Engineer: The target is the protein-export chaperone SecB from Flavobacteriaceae: MALSQFQFLGYKILKSIIELDETISENSGLEIGFKTSGTVNKNDLTFDLNLSVIIKNSENTLNIEINSLGNFKFEPVDDIDDISNFFYLNASAILFPYIRAYIGTLTNLSGLKAINLPTLNLTNLAEDLKKNTIILN

The starting minibinder is: NEYAEKARSKYGWNNMPKEALIEYLMFISEIYKGPAAKELLKFAEKLEAEEDPDEISDEEYIELYEIYEKFLEEQQ

Predicted structure:
Amino acid sequence: MALSQFQFLGYKILKSIIELDETISENSGLEIGFKTSGTVNKNDLTFDLNLSVIIKNSENTLNIEINSLGNFKFEPVDDIDDISNFFYLNASAILFPYIRAYIGTLTNLSGLKAINLPTLNLTNLAEDLKKNTIILN
Amino acid sequence: NEYAEKARSKYGWNNMPKEALIEYLMFISEIYKGPAAKELLKFAEKLEAEEDPDEISDEEYIELYEIYEKFLEEQQ
Repeated sequence: MALSQFQFLGYKILKSIIELDETISENSGLEIGFKTSGTVNKNDLTFDLNLSVIIKNSENTLNIEINSLGNFKFEPVDDIDDISNFFYLNASAILFPYIRAYIGTLTNLSGLKAINLPTLNLTNLAEDLKKNTIILN
Repeated sequence: NEYAEKARSKYGWNNMPKEALIEYLMFISEIYKGPAAKELLKFAEKLEAEEDPDEISDEEYIELYEIYEKFLEEQQ
């Protein structure tokens, strides 16, 4: 299985929603959900990674939705249909620090104790990303 | 210096703030195992300990590039 090497081109936050109920006092019982999907373009040799984060608390007084896009360019591979797990993990590991920092800053500036995303989810994200990636000709 | 330019740009590191690059290197070096992964983690810790939070020297980019190339080969 050939490793694909690629270059990070940049990212954007495409959607940023934070909703707080006036009755919020403390954030307990946080539920954090991640969704990933991707698009490989075989002609342009590009990969676009969509990473979405949803955070809610048990009291329904906090709702956060962040949608982000990471852009990558990769080197030609011998078997483009057999893209390694390293490709997906590497892309996720590059984009995730930006999203974690964004959410920490967003929540802190909103008057909350900063919410720090856990780092242990990256392997699961990469596996889901592989399953949710389409390959365009 | 053409080699330094290659080291900064081949993997897009010149598009990453120093803090984000450090976090990336720590993440990837903890998930994968081997001598090069351990070197990569040590290098990231060295960068994190430096006083200048914003700058990575050409020599540091070159060192990182060489460790990272070994790391990629190690994971094949």

Analyst: Every structure and binding outcome here is a computed prediction, with nothing measured experimentally.

Engineer: Binder Ala20 touches target Tyr98, and binder Phe27 touches target Phe96, Pro97 and Leu122. Does Ala20Ile+Phe27Ile compromise recognition of the target?

Analyst: No, predicted recognition improves greatly, and this design becomes the parent. Ile20 adds target Pro97, while Ile27 gives up Phe96. The isoleucines may fit better around the proline, though neither earns separate credit.

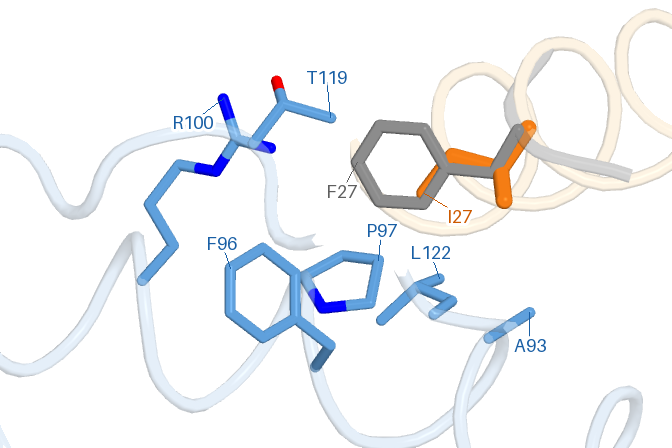
Phe27Ile is shown near target Phe96, Pro97 and Leu122, with the old side chain gray, the new one orange and target residues blue. Dashes in these pictures mark polar contacts in a single prediction; the text counts only contacts that most of the models share.

Engineer: The binder's loop residue Met16 contacts target Phe8 and Tyr98, and its Phe71 contacts target Phe86. Does Met16Phe+Phe71Met help or hurt?

Analyst: It hurts predicted binding badly, so the parent stays. Phe16 adds target Ile94, but Met71 has no stable contact, and binder Ile28 loses target Phe86 and Leu89. Poorer packing around Phe86 may be responsible.

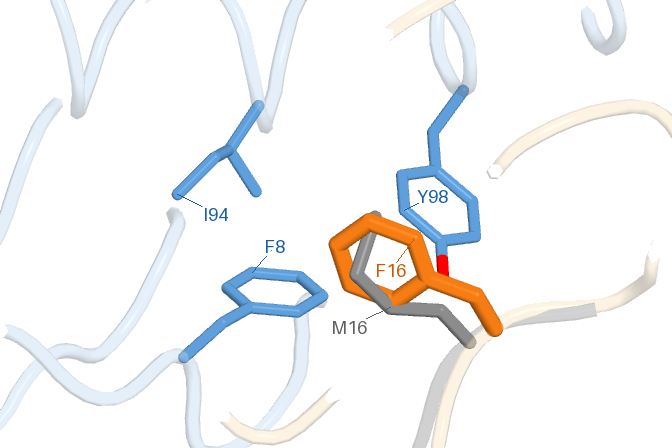
Met16Phe is shown with target Phe8, Ile94 and Tyr98.

Engineer: Glu23, in binder helix 2, touches target Pro97 and forms a salt bridge with Arg100. Up, down or flat: how does Glu23His affect binding?

Analyst: Down, in the prediction. Histidine keeps the proline contact but loses the bridge, probably because it lacks a negative charge.

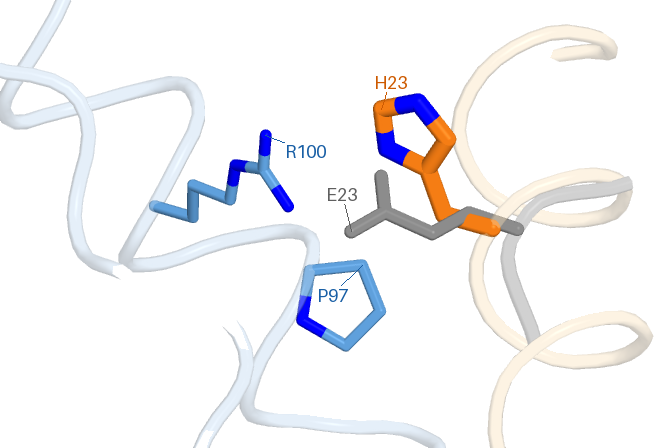
Glu23His is shown with target Pro97 and Arg100.

Engineer: Does shortening that same bridging glutamate, with Glu23Asp, compromise recognition?

Analyst: No, modelled recognition improves, making this the parent. Aspartate keeps both contacts, and binder Gln76 gains target Leu3. The shorter acid may hold the bridge with less flexibility.

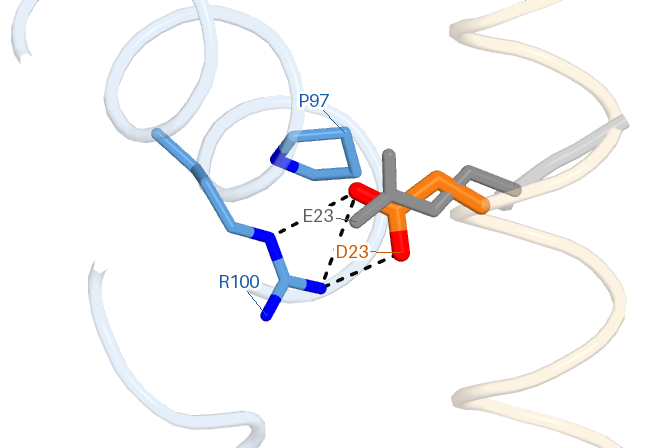
Glu23Asp is shown with target Pro97 and Arg100.

Engineer: Binder Tyr24 hydrogen-bonds to target Asn90 and rests against Ala93 and Ile94. Binder Ile27 meets target Ala93, Pro97 and Leu122. Does Tyr24Phe+Ile27Thr help or hurt?

Analyst: It is predicted to hurt severely. Phe24 loses Asn90, and Thr27 only grazes Ala93 and Leu122. The missing tyrosine hydroxyl and the reduced nonpolar packing could both contribute.

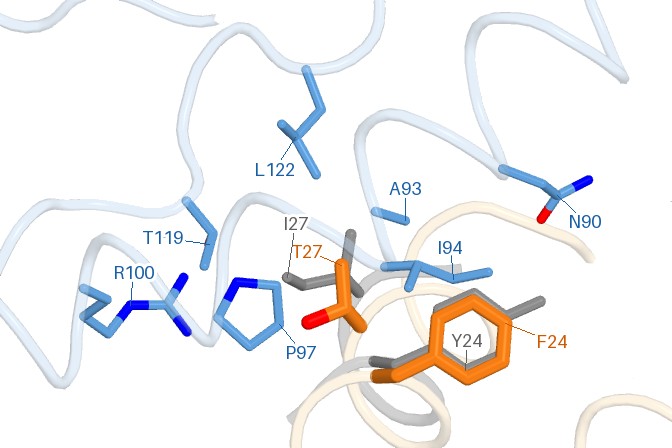
Tyr24Phe+Ile27Thr is shown near target Asn90, Ala93, Pro97 and Leu122.

Engineer: Binder Ile27 has those same partners, and the binder's terminal Gln76 touches target Leu3. Does Ile27Asn+Gln76Lys send binding up, down or leave it flat?

Analyst: Down, as modelled. Asn27 retains only Leu122, and Lys76 just brushes target Ala2 and Leu3. A polar amide probably suits the nonpolar patch poorly.

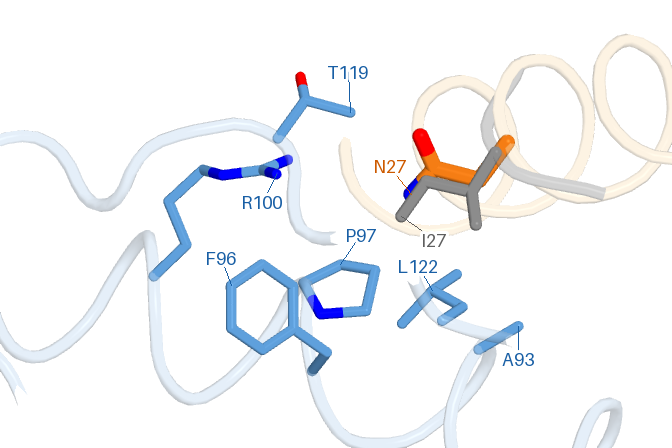
Ile27Asn is shown near target Ala93, Pro97 and Leu122.

Engineer: Binder Asp23 pairs with target Arg100, while binder Tyr68 skims target Phe86 and Asn90. Does Asp23Asn+Tyr68Arg compromise recognition?

Analyst: Yes, predicted recognition is heavily compromised. Asn23 loses the salt bridge, Arg68 makes only faint contacts, and binder Leu72 leaves target Phe86. This fits a need for the acid, although the arginine may also cost something.

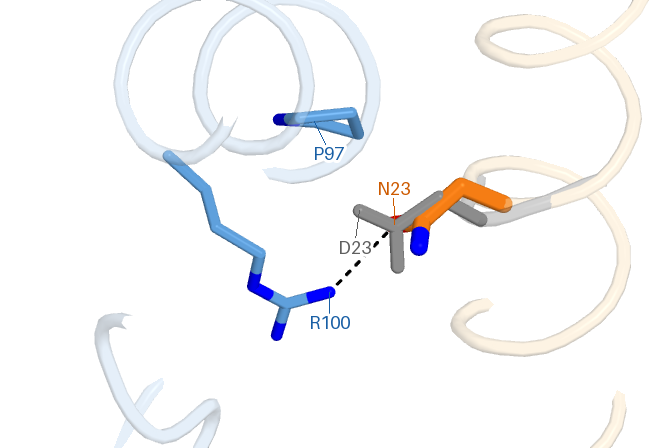
Asp23Asn is shown with target Pro97 and Arg100.

Engineer: Binder Tyr3 has no lasting target contact, and its loop residue Asn15 hardly reaches target Phe8 and Tyr98. Does Tyr3Arg+Asn15Lys help or hurt?

Analyst: It helps predicted binding, and both mutations enter the parent. Lys15 lies against target Leu9, while Arg3 stays off the interface. Lysine's long hydrocarbon stem may supply useful packing, but its effect is not isolated.

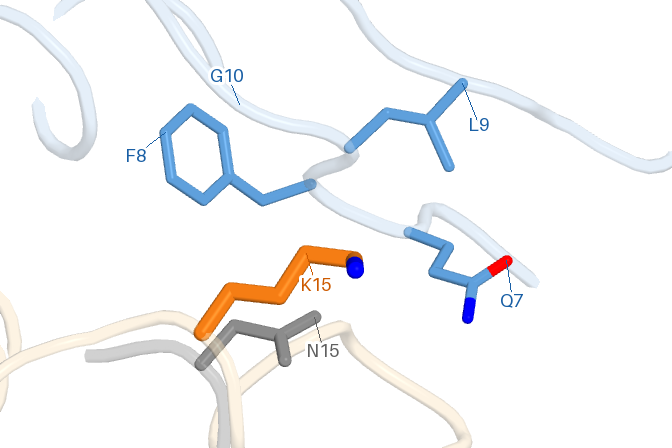
Asn15Lys is shown near target Phe8 and Leu9.

Engineer: Tyr24Met replaces the binder tyrosine that meets target Asn90, Ala93 and Ile94. Is binding up, down or flat?

Analyst: Far down, by prediction. Methionine keeps only Ile94, and binder Ile28 loses target Phe86. This lone mutation suggests that a flexible nonpolar chain cannot replace the ring and its hydrogen bond.

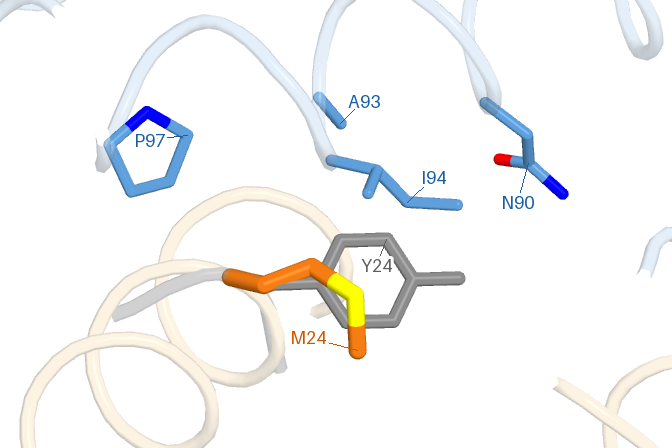
Tyr24Met is shown near target Asn90, Ala93 and Ile94.

Engineer: In this parent, binder Ile27 touches target Pro97 and Thr119, and Tyr24 still bonds to target Asn90. Does Tyr24Val+Ile27Val compromise recognition?

Analyst: Yes, computed recognition suffers. Val24 touches target Ile94 and Pro97, and Val27 touches Ala93 and Thr119. Valine seems too short to reach Asn90, and a new hydrogen bond from binder Glu30 to Thr119 apparently cannot compensate.

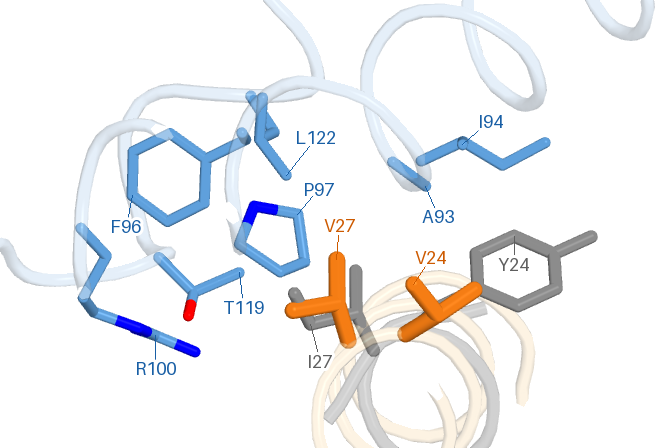
Tyr24Val+Ile27Val is shown near target Ala93, Ile94, Pro97 and Thr119.

Engineer: Binder Tyr11 shares a backbone hydrogen bond with Phe8 on a target strand, and binder Ile27 meets target Pro97 and Thr119. Does Tyr11Lys+Ile27Leu help or hurt?

Analyst: It hurts greatly in the prediction. Leu27 adds target Ala93 and Leu122, but Lys11 loses the backbone bond. Tyrosine may help position the loop against the strand, though leucine could share the blame.

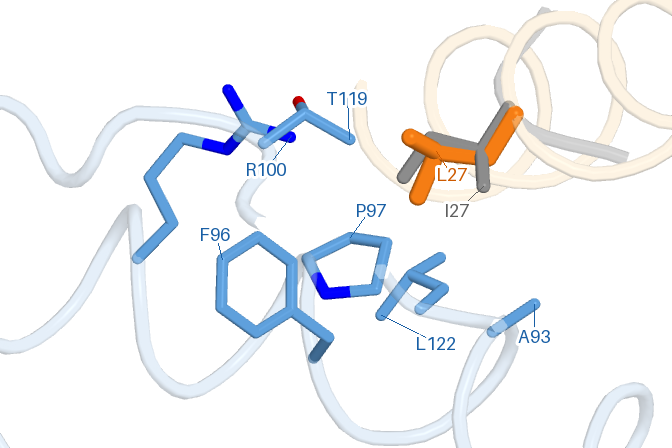
Ile27Leu is shown near target Ala93, Pro97, Thr119 and Leu122.

Engineer: Binder Pro17 rests on target Tyr98, and binder Asp23 bridges to target Arg100. Up, down or flat for Pro17Lys+Asp23Lys?

Analyst: Expected binding is sharply down. The binder cannot be placed reliably, so its new contacts are unknown. Repulsion between Lys23 and Arg100 is plausible, as is a looser loop without proline.

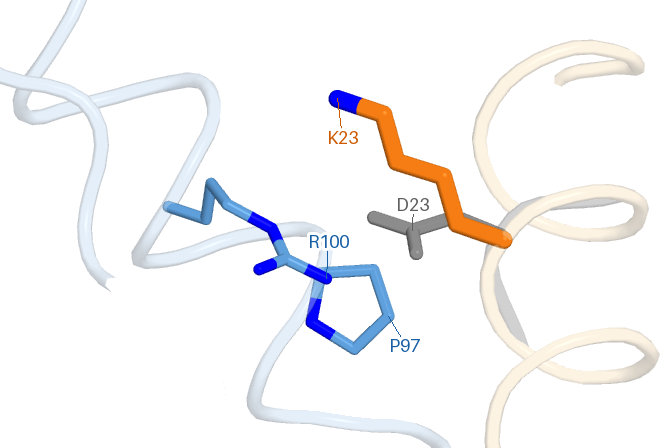
Asp23Lys is overlaid on the parent's pose beside target Pro97 and Arg100.

Engineer: Tyr24Thr puts a smaller hydroxyl-bearing residue where the binder meets target Asn90, Ala93 and Ile94. Does it compromise recognition?

Analyst: Yes, predicted recognition weakens. Thr24 keeps Ala93 and Ile94 and hydrogen-bonds to the Ala93 backbone, while binder Tyr32 picks up Asn90. These bonds may only partly replace tyrosine's reach and bulk.

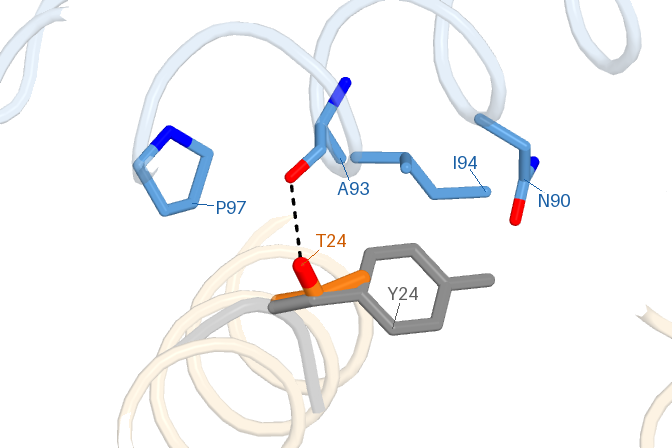
Tyr24Thr is shown near target Asn90, Ala93 and Ile94.

Engineer: Binder Asp23 and Tyr24 make polar links to target Arg100 and Asn90, respectively. Does Asp23Ile+Tyr24Leu help or hurt?

Analyst: It hurts modelled binding severely. No trustworthy arrangement of the complex emerges, but neither new side chain can form those links, which may explain the drop.

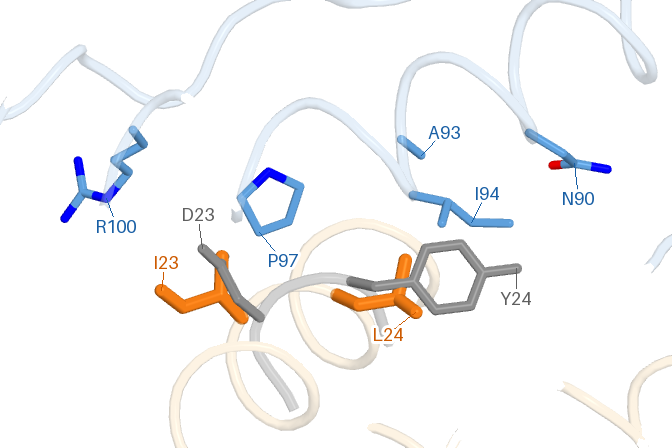
Asp23Ile+Tyr24Leu is shown near target Asn90, Ile94, Pro97 and Arg100.

Engineer: Binder Lys15 contacts target Leu9, and binder Ile27 contacts target Pro97 and Thr119. Is binding up, down or flat with Lys15Asn+Ile27Asn?

Analyst: Down, as computed. Asn15 merely grazes target Tyr98, and Asn27 touches Leu122. Binder Tyr11 and Met16 also lose their hold on target Phe8, so both loop and helix may sit less well.

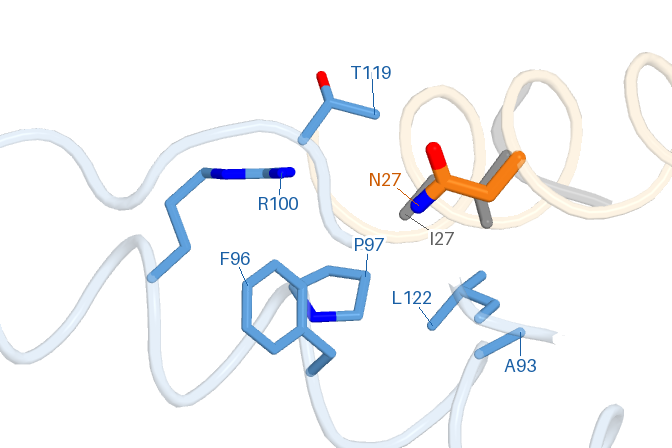
Ile27Asn is shown near target Pro97, Thr119 and Leu122.

Engineer: Binder Gly34, in a loop, and Lys46, in helix 3, make no consistent target contact. Does Gly34Thr+Lys46Arg compromise recognition?

Analyst: No, predicted recognition improves, and this becomes the parent. Neither new residue engages the target, and binder Ile28 loses target Phe86, so the contacts do not explain the gain.

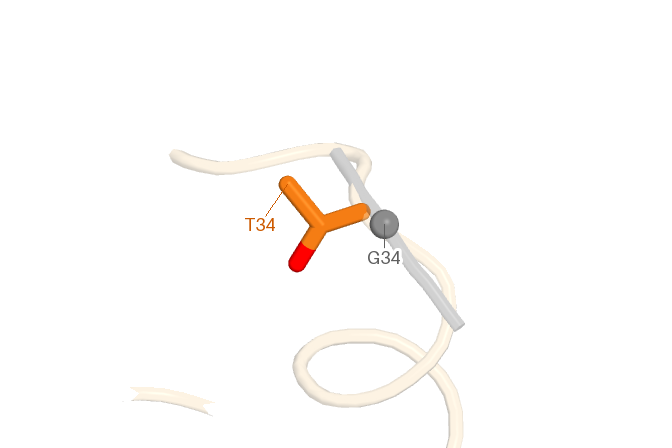
Gly34Thr is shown with no target residue close enough to draw.

Engineer: Binder Tyr32 lies against target Phe86 and Leu89, while binder Ala37 is off the interface. Does Tyr32Phe+Ala37Gly help or hurt?

Analyst: Neither: predicted binding is about the same, and the parent stays. Phe32 keeps both contacts and Gly37 makes none, suggesting that the ring at position 32 matters more than its hydroxyl.

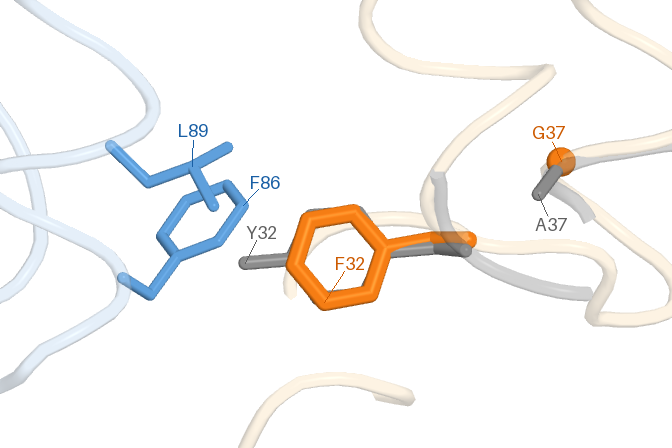
Tyr32Phe+Ala37Gly is shown with target Phe86 and Leu89.

Engineer: Binder Ile20 covers target Pro97 and Tyr98, while binder Thr34 has no regular target partner. Up, down or flat for Ile20Ala+Thr34Gly?

Analyst: Far down, in the prediction. Ala20 keeps Tyr98 but loses Pro97, and Gly34 remains out of contact. Lost bulk at position 20 is a likely cause, though the loop mutation may contribute.

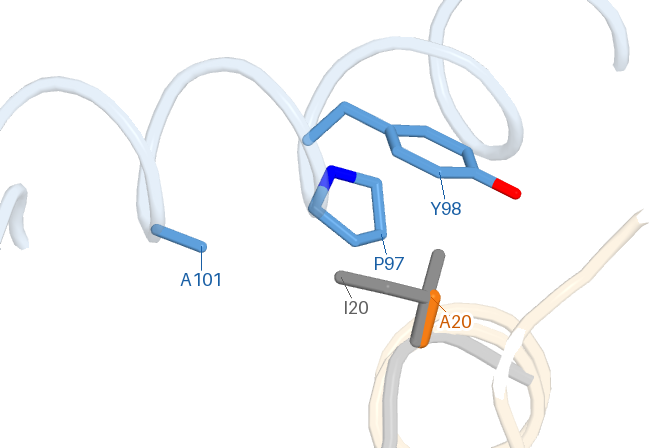
Ile20Ala is shown with target Pro97, Tyr98 and Ala101.

Engineer: Which design comes out best overall?

Analyst: The one carrying Tyr3Arg+Asn15Lys+Ala20Ile+Glu23Asp+Phe27Ile+Gly34Thr+Lys46Arg. Its interface is confidently modelled, and it is predicted to bind far better than the start.

Its sequence is: NERAEKARSKYGWNKMPKEILIDYLMIISEIYKTPAAKELLKFAERLEAEEDPDEISDEEYIELYEIYEKFLEEQQ

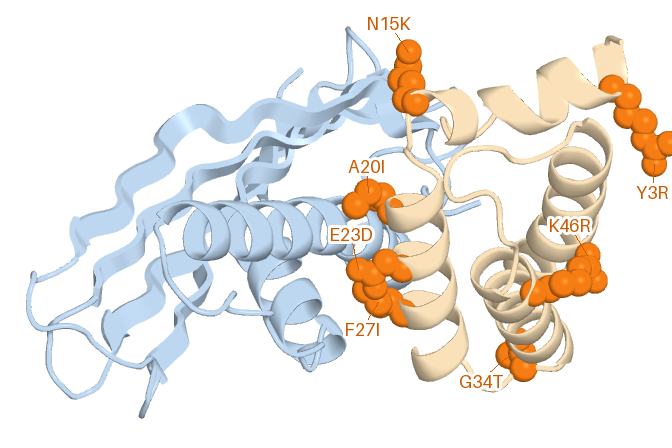
The whole final complex is shown with the target pale blue, the binder pale orange and side chains that differ from the start as orange spheres.

Engineer: What does this target want from a binder?

Analyst: The predictions favor nonpolar packing along the target's helical surface, secured by two polar links. Binder position 23 wants an acid for target Arg100, preferably aspartate. Position 24 wants tyrosine, which covers target Ala93 and Ile94 while bonding to Asn90. Single mutations support both.

Paired mutations give less certain support for isoleucines at binder positions 20 and 27 around target Pro97, aromatic rings at binder 32 and 71 against target Phe86, and a binder loop with Tyr11 and Lys15 along target Phe8 and Leu9. The predictions argue against removing the acid, replacing Tyr24, shrinking position 20 or making position 27 polar, even when new contacts appear elsewhere.